# Editing a minibinder against a Litorimonas response regulator

The target is a response regulator from Litorimonas, possibly a single domain of it.

Target sequence: MSKSVLIVEDDPLIAMDMEDFFESKNYDILGPAFNVADALNLLKDNQPDCATLDYNLGKETSVPIADILYNSNVPFVFVTGRMAEIKRENDLPSAPVLTKPVHYTEILAHFD

Starting minibinder sequence: MSRRDRRFLRILEEAYAEHGGEEFRRAALRLMERNGIDAKEILAALARNPEAYREVLREFRRFRREVRRAAQ

Computed backbone of the complex, before any changes:
Amino acid sequence: MSKSVLIVEDDPLIAMDMEDFFESKNYDILGPAFNVADALNLLKDNQPDCATLDYNLGKETSVPIADILYNSNVPFVFVTGRMAEIKRENDLPSAPVLTKPVHYTEILAHFD
Amino acid sequence: MSRRDRRFLRILEEAYAEHGGEEFRRAALRLMERNGIDAKEILAALARNPEAYREVLREFRRFRREVRRAAQ
Repeated sequence: MSKSVLIVEDDPLIAMDMEDFFESKNYDILGPAFNVADALNLLKDNQPDCATLDYNLGKETSVPIADILYNSNVPFVFVTGRMAEIKRENDLPSAPVLTKPVHYTEILAHFD
Repeated sequence: MSRRDRRFLRILEEAYAEHGGEEFRRAALRLMERNGIDAKEILAALARNPEAYREVLREFRRFRREVRRAAQ
């Protein structure tokens, strides 16, 4: 039975690129979700085996998604264009943080 | 699907058919530049329009599966 990955990324081309990568590694894709509301709706009825979260989703961050995943013991990583953004966050759940540009095999390494 | 979305989809298909997944994003961006397509504009439009994004994604997923099957 294949593992599932939640992809939260608001850039459509990056999201498609990630989807193709994880499919090539025999993952089932949950999402991609472009914002917190879409991701939370997916998580109501699905529990992914792991997740990759772009930290900055425009006018919001992915922290609410991370909180749910952390409390559910679902492994995830943050991906950010600027480390300084994430360092300002006071109540961030503990998770690996990867800076863009990211090699997707680096993301995958955190899930096994 | 809009004319712009169809042009975008053709770019994705060409990039994927030529380069596979590993160089896909870079190839797609290169092809958009070569064809005078404003990548920033079209990606922003898709991000604001989930239904248009889903249509493009559905067609591209089908294309990728066809390419993968042919390679097996």

All structures and outcomes here come from computer prediction, and none has been measured.

## 1. Arginine 68 to leucine

For arginine 68 to leucine, the predicted outcome is a loss of affinity. In the starting design, Arg68 on the binder's fourth helix forms salt bridges with the target's Asp20 and Glu23 and hydrogen-bonds to the Asp20 backbone. Leucine, uncharged and nonpolar, finds no lasting partner, which probably explains the loss. The starting design remains the template, the best design so far, from which the next mutant is made.

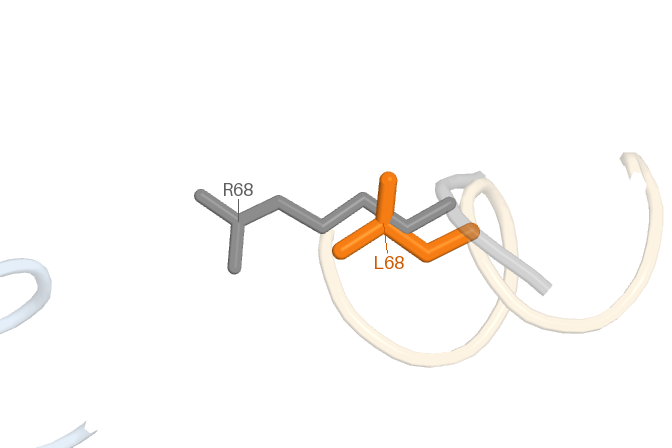
Arginine 68 to leucine, with the old binder laid onto the new pose, the old side chain gray and the new one orange; target residues, blue in other close-ups, are too distant to appear. Dashes in these pictures mark polar contacts in a single prediction; some don't hold up in repeat predictions, and the text doesn't count them.

## 2. Arginine 25 to leucine

My read on arginine 25 to leucine is a large predicted drop in affinity. Arg25, on the binder's second helix, lies against the target's Leu13, Ile14 and Asp17. With leucine there, the binder has no reliable placement. Arginine may suit this spot because it offers both a hydrocarbon stem for the nonpolar residues and a positive tip near the aspartate. The template keeps Arg25.

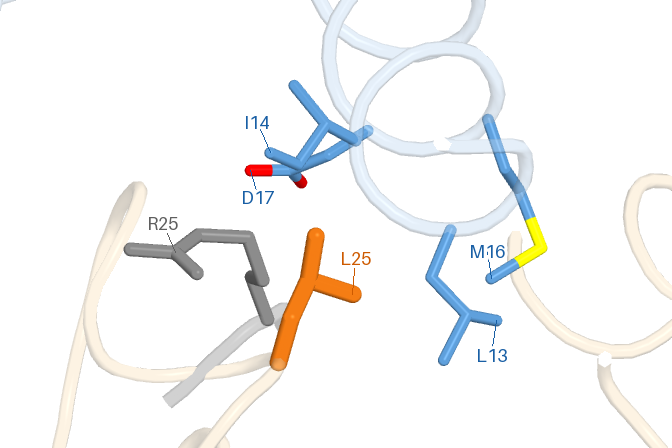
Arginine 25 to leucine, beside the target's Leu13, Ile14, Met16 and Asp17.

## 3. Leucine 29 to glutamine

The prediction for leucine 29 to glutamine is essentially unaltered binding. Leu29, also on the binder's second helix, touches the target's Leu13, and glutamine does the same, so this contact seems to tolerate a polar side chain. New contacts elsewhere, including the binder's Phe60 against the target's Met16, bring no clear benefit. The edit is not kept.

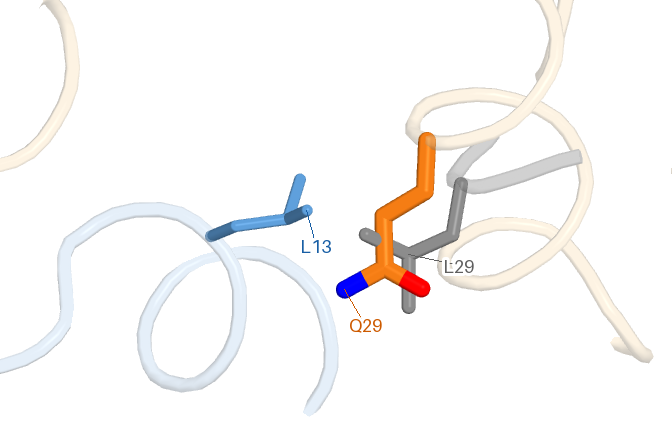
Leucine 29 to glutamine, next to the target's Leu13.

## 4. Arginine 61 to aspartate

Compared with the template, the arginine 61 to aspartate mutant is predicted to bind far worse. The binder's Arg61, on helix four, makes a salt bridge with the target's Glu19. Aspartate reverses the charge, and no convincing complex emerges. Repulsion from this acidic stretch of the target is a likely cause, and Arg61 stays.

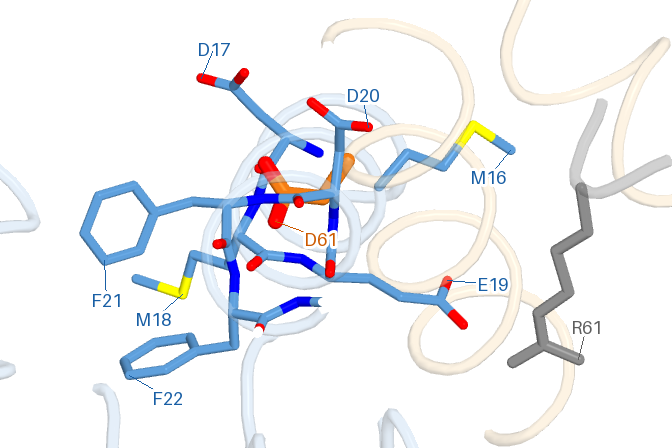
Arginine 61 to aspartate, laid onto the template's pose, with target residues Met16 through Glu23.

## 5. Arginine 64 to glycine

Changing arginine 64 to glycine sharply lowers the computed affinity. From helix four, the binder's Arg64 pairs with the target's Glu19, Asp20 and Glu23 and donates a hydrogen bond to the backbone of Met16. Glycine has no side chain to do any of this, and the binder's position becomes uncertain. Its flexibility could also weaken the helix. The edit is dropped.

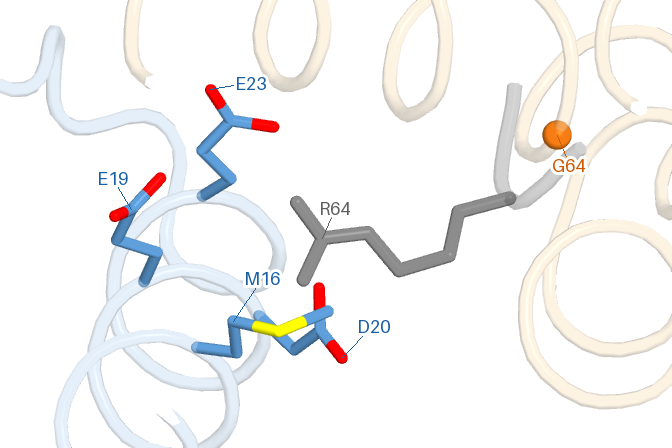
Arginine 64 to glycine, with the target's Met16, Glu19, Asp20 and Glu23.

## 6. Arginine 64 to phenylalanine

The modelled effect of arginine 64 to phenylalanine is strongly unfavorable for binding. Phenylalanine has the bulk that glycine lacks, yet it too leaves the binder without a dependable fit. Together, these mutants suggest that the position needs arginine's charge and hydrogen bonding, which a nonpolar ring cannot offer the target's carboxylates. The template is unchanged.

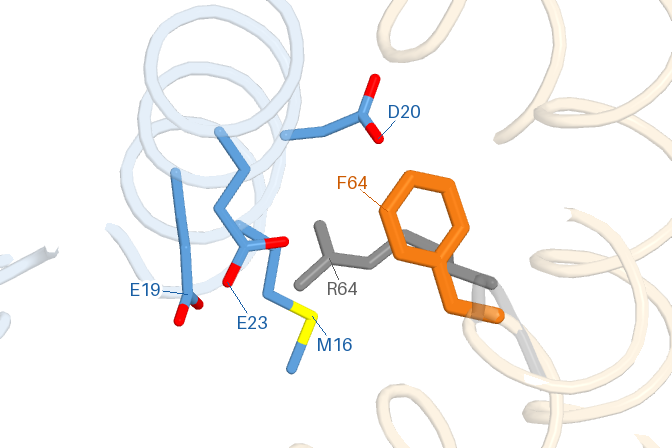
Arginine 64 to phenylalanine, laid onto the template's pose, facing the target's Met16, Glu19, Asp20 and Glu23.

## 7. Leucine 57 to serine

For leucine 57 to serine, the predicted outcome is a large gain of affinity. Leu57, on the binder's fourth helix, rests against the target's Met16. Serine keeps that contact and adds a hydrogen bond to the target's Glu19. One turn away, the binder's Tyr53 gains hydrogen bonds to that glutamate and to the Met16 backbone.

A small hydroxyl side chain plausibly makes a better neighbor for the carboxylate and leaves room for the tyrosine to engage. The gain comes even though the binder's Tyr16 lets go of the target's Asp20. This mutant becomes the template.

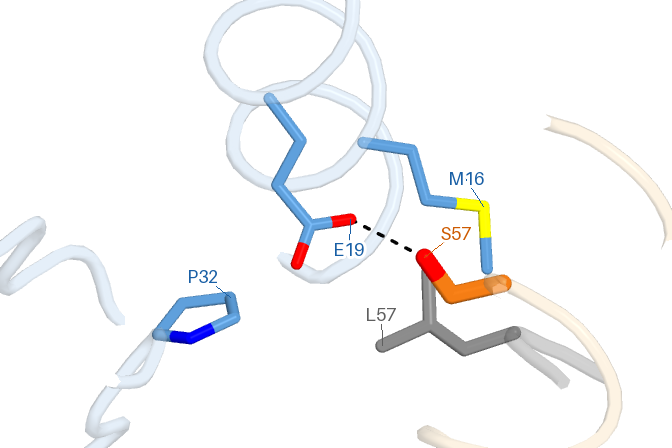
Leucine 57 to serine, with the target's Met16, Glu19 and Pro32.

## 8. Serine 57 to isoleucine

My read on serine 57 to isoleucine is an expected loss in affinity. Isoleucine touches the target's Met16 and Glu19 but cannot make serine's hydrogen bond. The binder's Tyr53 also loses its bond to the Met16 backbone, and its Val56 slips off that methionine. With both leucine and isoleucine trailing serine, small size, polarity or both appear to matter here. Ser57 stays.

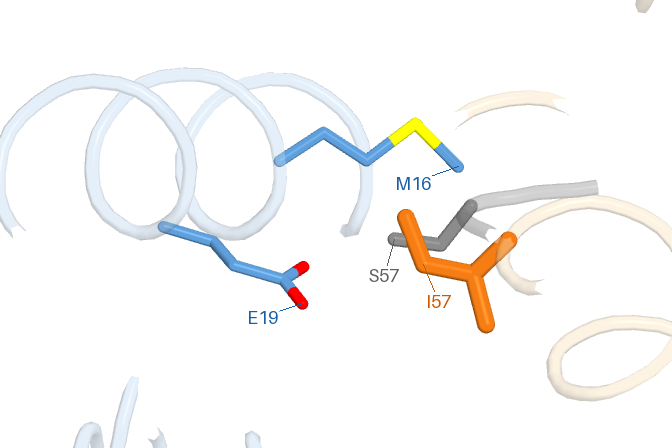
Serine 57 to isoleucine, against the target's Met16 and Glu19.

## 9. Tyrosine 53 to glutamate

The prediction for tyrosine 53 to glutamate is severely impaired binding. The binder's Tyr53 reaches from helix four across the target's Pro12, Met16, Glu19, Pro32 and Phe34, hydrogen-bonding to Glu19 and the Met16 backbone. The glutamate version cannot be placed with any certainty. It probably suffers both from losing the broad ring and from bringing a negative charge near the target's Glu19. The template retains tyrosine.

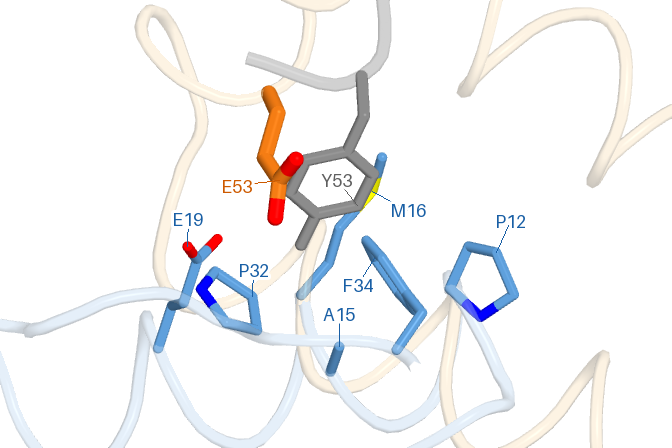
Tyrosine 53 to glutamate, laid onto the template's pose, among the target's Pro12, Ala15, Met16, Glu19, Pro32 and Phe34.

## 10. Phenylalanine 24 to tyrosine

Against the template, the phenylalanine 24 to tyrosine mutant is predicted to bind better. Phe24, on the binder's second helix, leans on the target's Leu13 and Asp17. Tyrosine preserves this packing and adds a hydrogen bond to Asp17, so its hydroxyl is a likely source of the gain.

Nearby contacts shift as well: the binder's Leu12 meets the target's Leu13, while the binder's Leu29 leaves it. The template now carries Tyr24 and Ser57.

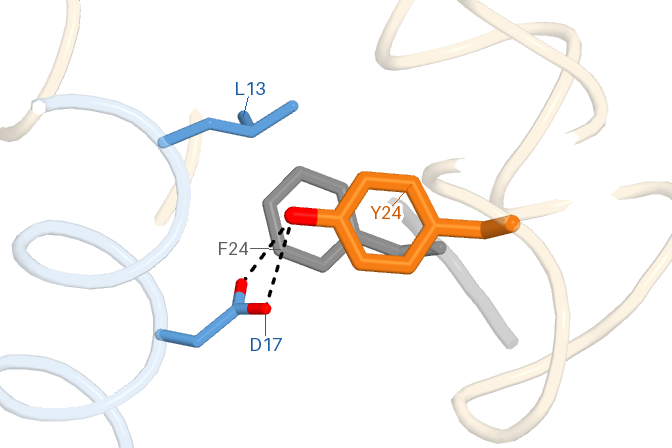
Phenylalanine 24 to tyrosine, with the target's Leu13 and Asp17.

## 11. Arginine 65 to lysine

Changing arginine 65 to lysine leaves the computed affinity about the same. In the template, Arg65 on helix four forms a salt bridge with the target's Glu23. Lysine keeps the positive charge but makes no persistent contact, which suggests that this particular bridge is dispensable. With nothing gained, Arg65 stays.

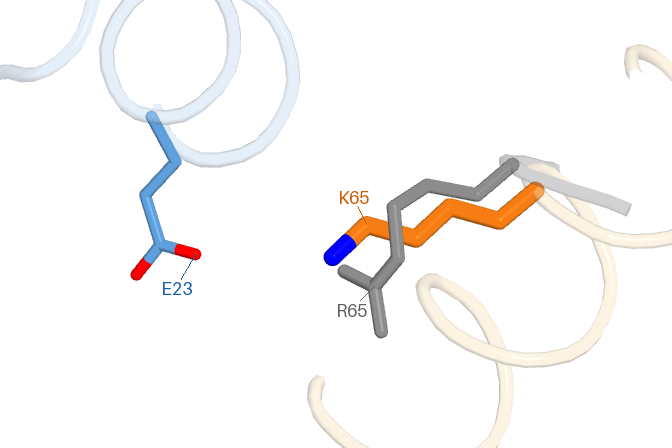
Arginine 65 to lysine, near the target's Glu23.

## 12. Arginine 65 to threonine

The modelled effect of arginine 65 to threonine is unfavorable for binding. Like lysine, threonine gives up the bridge to the target's Glu23, but it also removes the charge. Neighboring salt bridges go too, from the binder's Arg61 to the target's Glu19 and from the binder's Arg64 to the target's Asp17.

Positive charge may help here even without a fixed partner, or the branched threonine may suit the helix poorly. The edit is set aside.

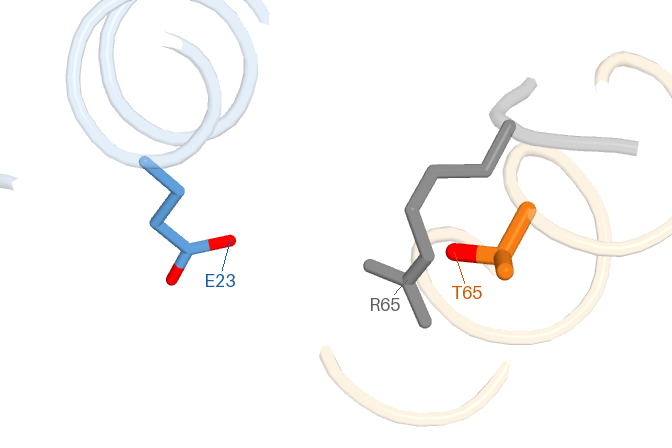
Arginine 65 to threonine, near the target's Glu23.

## 13. Arginine 25 to leucine

For arginine 25 to leucine on the current template, the predicted outcome is a large loss of affinity. The binder's Arg25 now touches the target's Leu13 and forms a salt bridge with Asp17. As in mutant 2, leucine yields no trustworthy arrangement of the two proteins. The binder's Ser57 and Tyr24 apparently cannot make up for the missing arginine, which the template keeps.

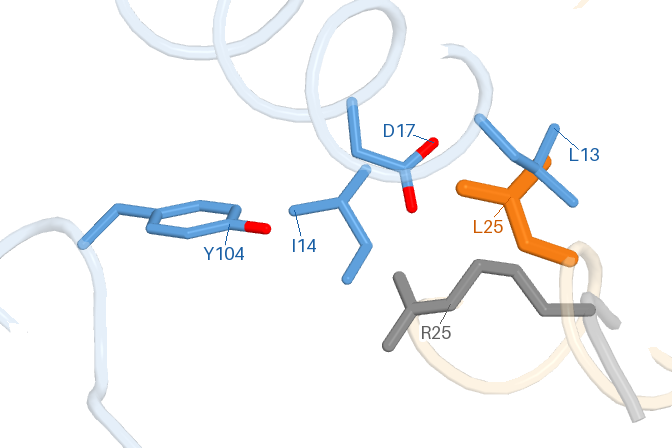
Arginine 25 to leucine, laid onto the template's pose, with the target's Leu13, Ile14, Asp17 and Tyr104.

## 14. Tyrosine 53 to isoleucine

My read on tyrosine 53 to isoleucine is a steep fall in predicted affinity. Isoleucine lacks the flat ring that spans the target's Pro12, Met16, Pro32 and Phe34, and the hydroxyl that bonds to Glu19. No clear binding mode remains. Since an uncharged replacement also fares badly, repulsion alone is unlikely to explain mutant 9, and tyrosine's shape and hydrogen bonding probably matter. Tyr53 stays.

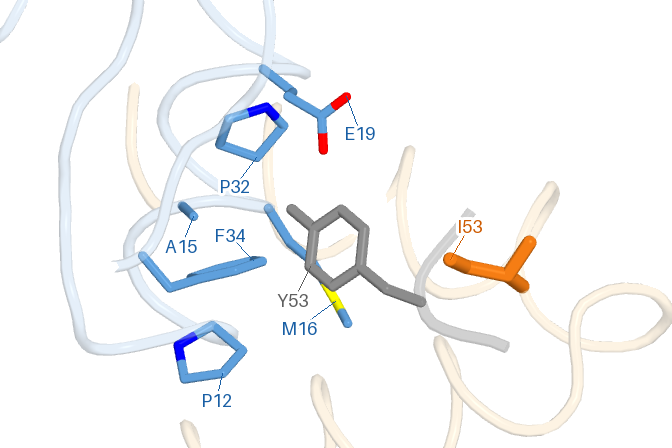
Tyrosine 53 to isoleucine, laid onto the template's pose, among the target's Pro12, Ala15, Met16, Glu19, Pro32 and Phe34.

## 15. Alanine 47 to arginine

Relative to the template, the alanine 47 to arginine mutant is expected to bind better. Ala47, on the binder's third helix, reaches only the target's Phe34. Arginine holds that contact, extends along the target's Pro12 and Asp10, and hydrogen-bonds to the backbone of Asp10 in a loop. Its length and polar tip seem to recruit surface that alanine cannot reach.

Elsewhere, the binder's Tyr24 moves its hydrogen bond from the target's Asp17 to the Leu13 backbone, and the binder's Arg25 loses its bridge to that aspartate, so neither pairing looks essential. Arg47 joins the template.

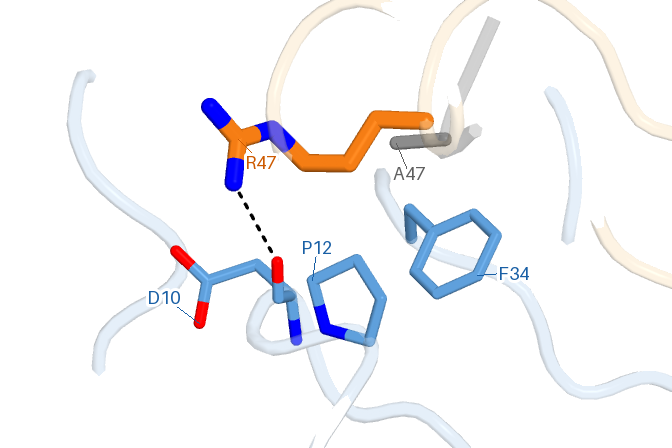
Alanine 47 to arginine, with the target's Asp10, Pro12 and Phe34.

## 16. Leucine 12 to alanine

Changing leucine 12 to alanine greatly reduces the predicted affinity. Leu12, on the binder's first helix, nestles against the target's Leu13 and Met16. Alanine stays in contact with neither, probably leaving a gap in the hydrophobic center of the interface. The binder's Arg25 also loses a salt bridge with the target's Asp11. The edit is discarded.

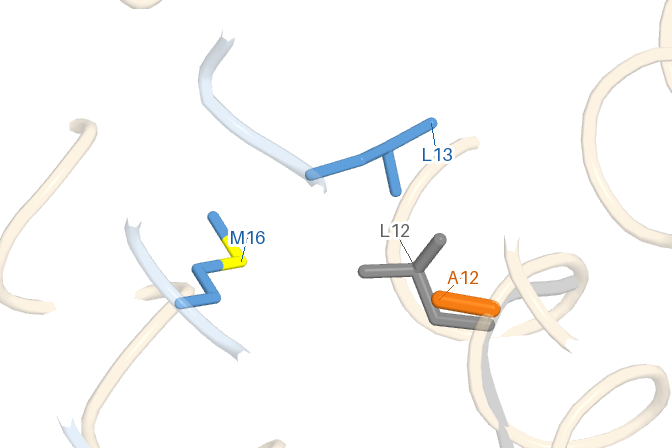
Leucine 12 to alanine, with the target's Leu13 and Met16.

## What this target wants from a binder

The best design overall is mutant 15, which combines leucine 57 to serine, phenylalanine 24 to tyrosine and alanine 47 to arginine. It is predicted to bind far better than the starting design, and its interface is modelled with confidence.

Final sequence: MSRRDRRFLRILEEAYAEHGGEEYRRAALRLMERNGIDAKEILAALRRNPEAYREVSREFRRFRREVRRAAQ

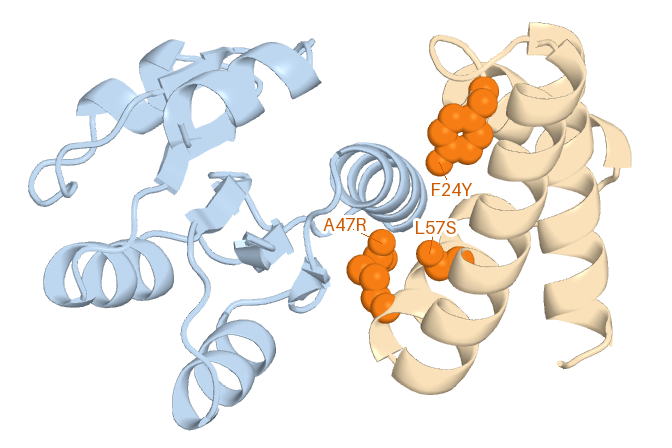
The final complex, with the target pale blue, the binder pale orange and the side chains that differ from the start as orange spheres.

The predictions favor a binder that covers the target's nonpolar Pro12, Leu13, Met16 and Phe34. On the binder, that calls for a substantial hydrophobic side chain like leucine at position 12 and for tyrosine at 53. Around them, the favored residues keep their packing while adding a hydrogen bond: tyrosine at 24, a long arginine at 47 and a small serine at 57. Position 29 is more forgiving and accepts glutamine.

The predictions also favor positive charge facing the target's Asp11, Asp17, Glu19, Asp20 and Glu23. Arginine supplies it at binder positions 25, 61, 64 and 68, and either arginine or lysine serves at 65. The edits to avoid are those that neutralize or reverse these charges, put a bulky hydrophobic residue at 57, remove the tyrosine ring at 53 or shrink the leucine at 12.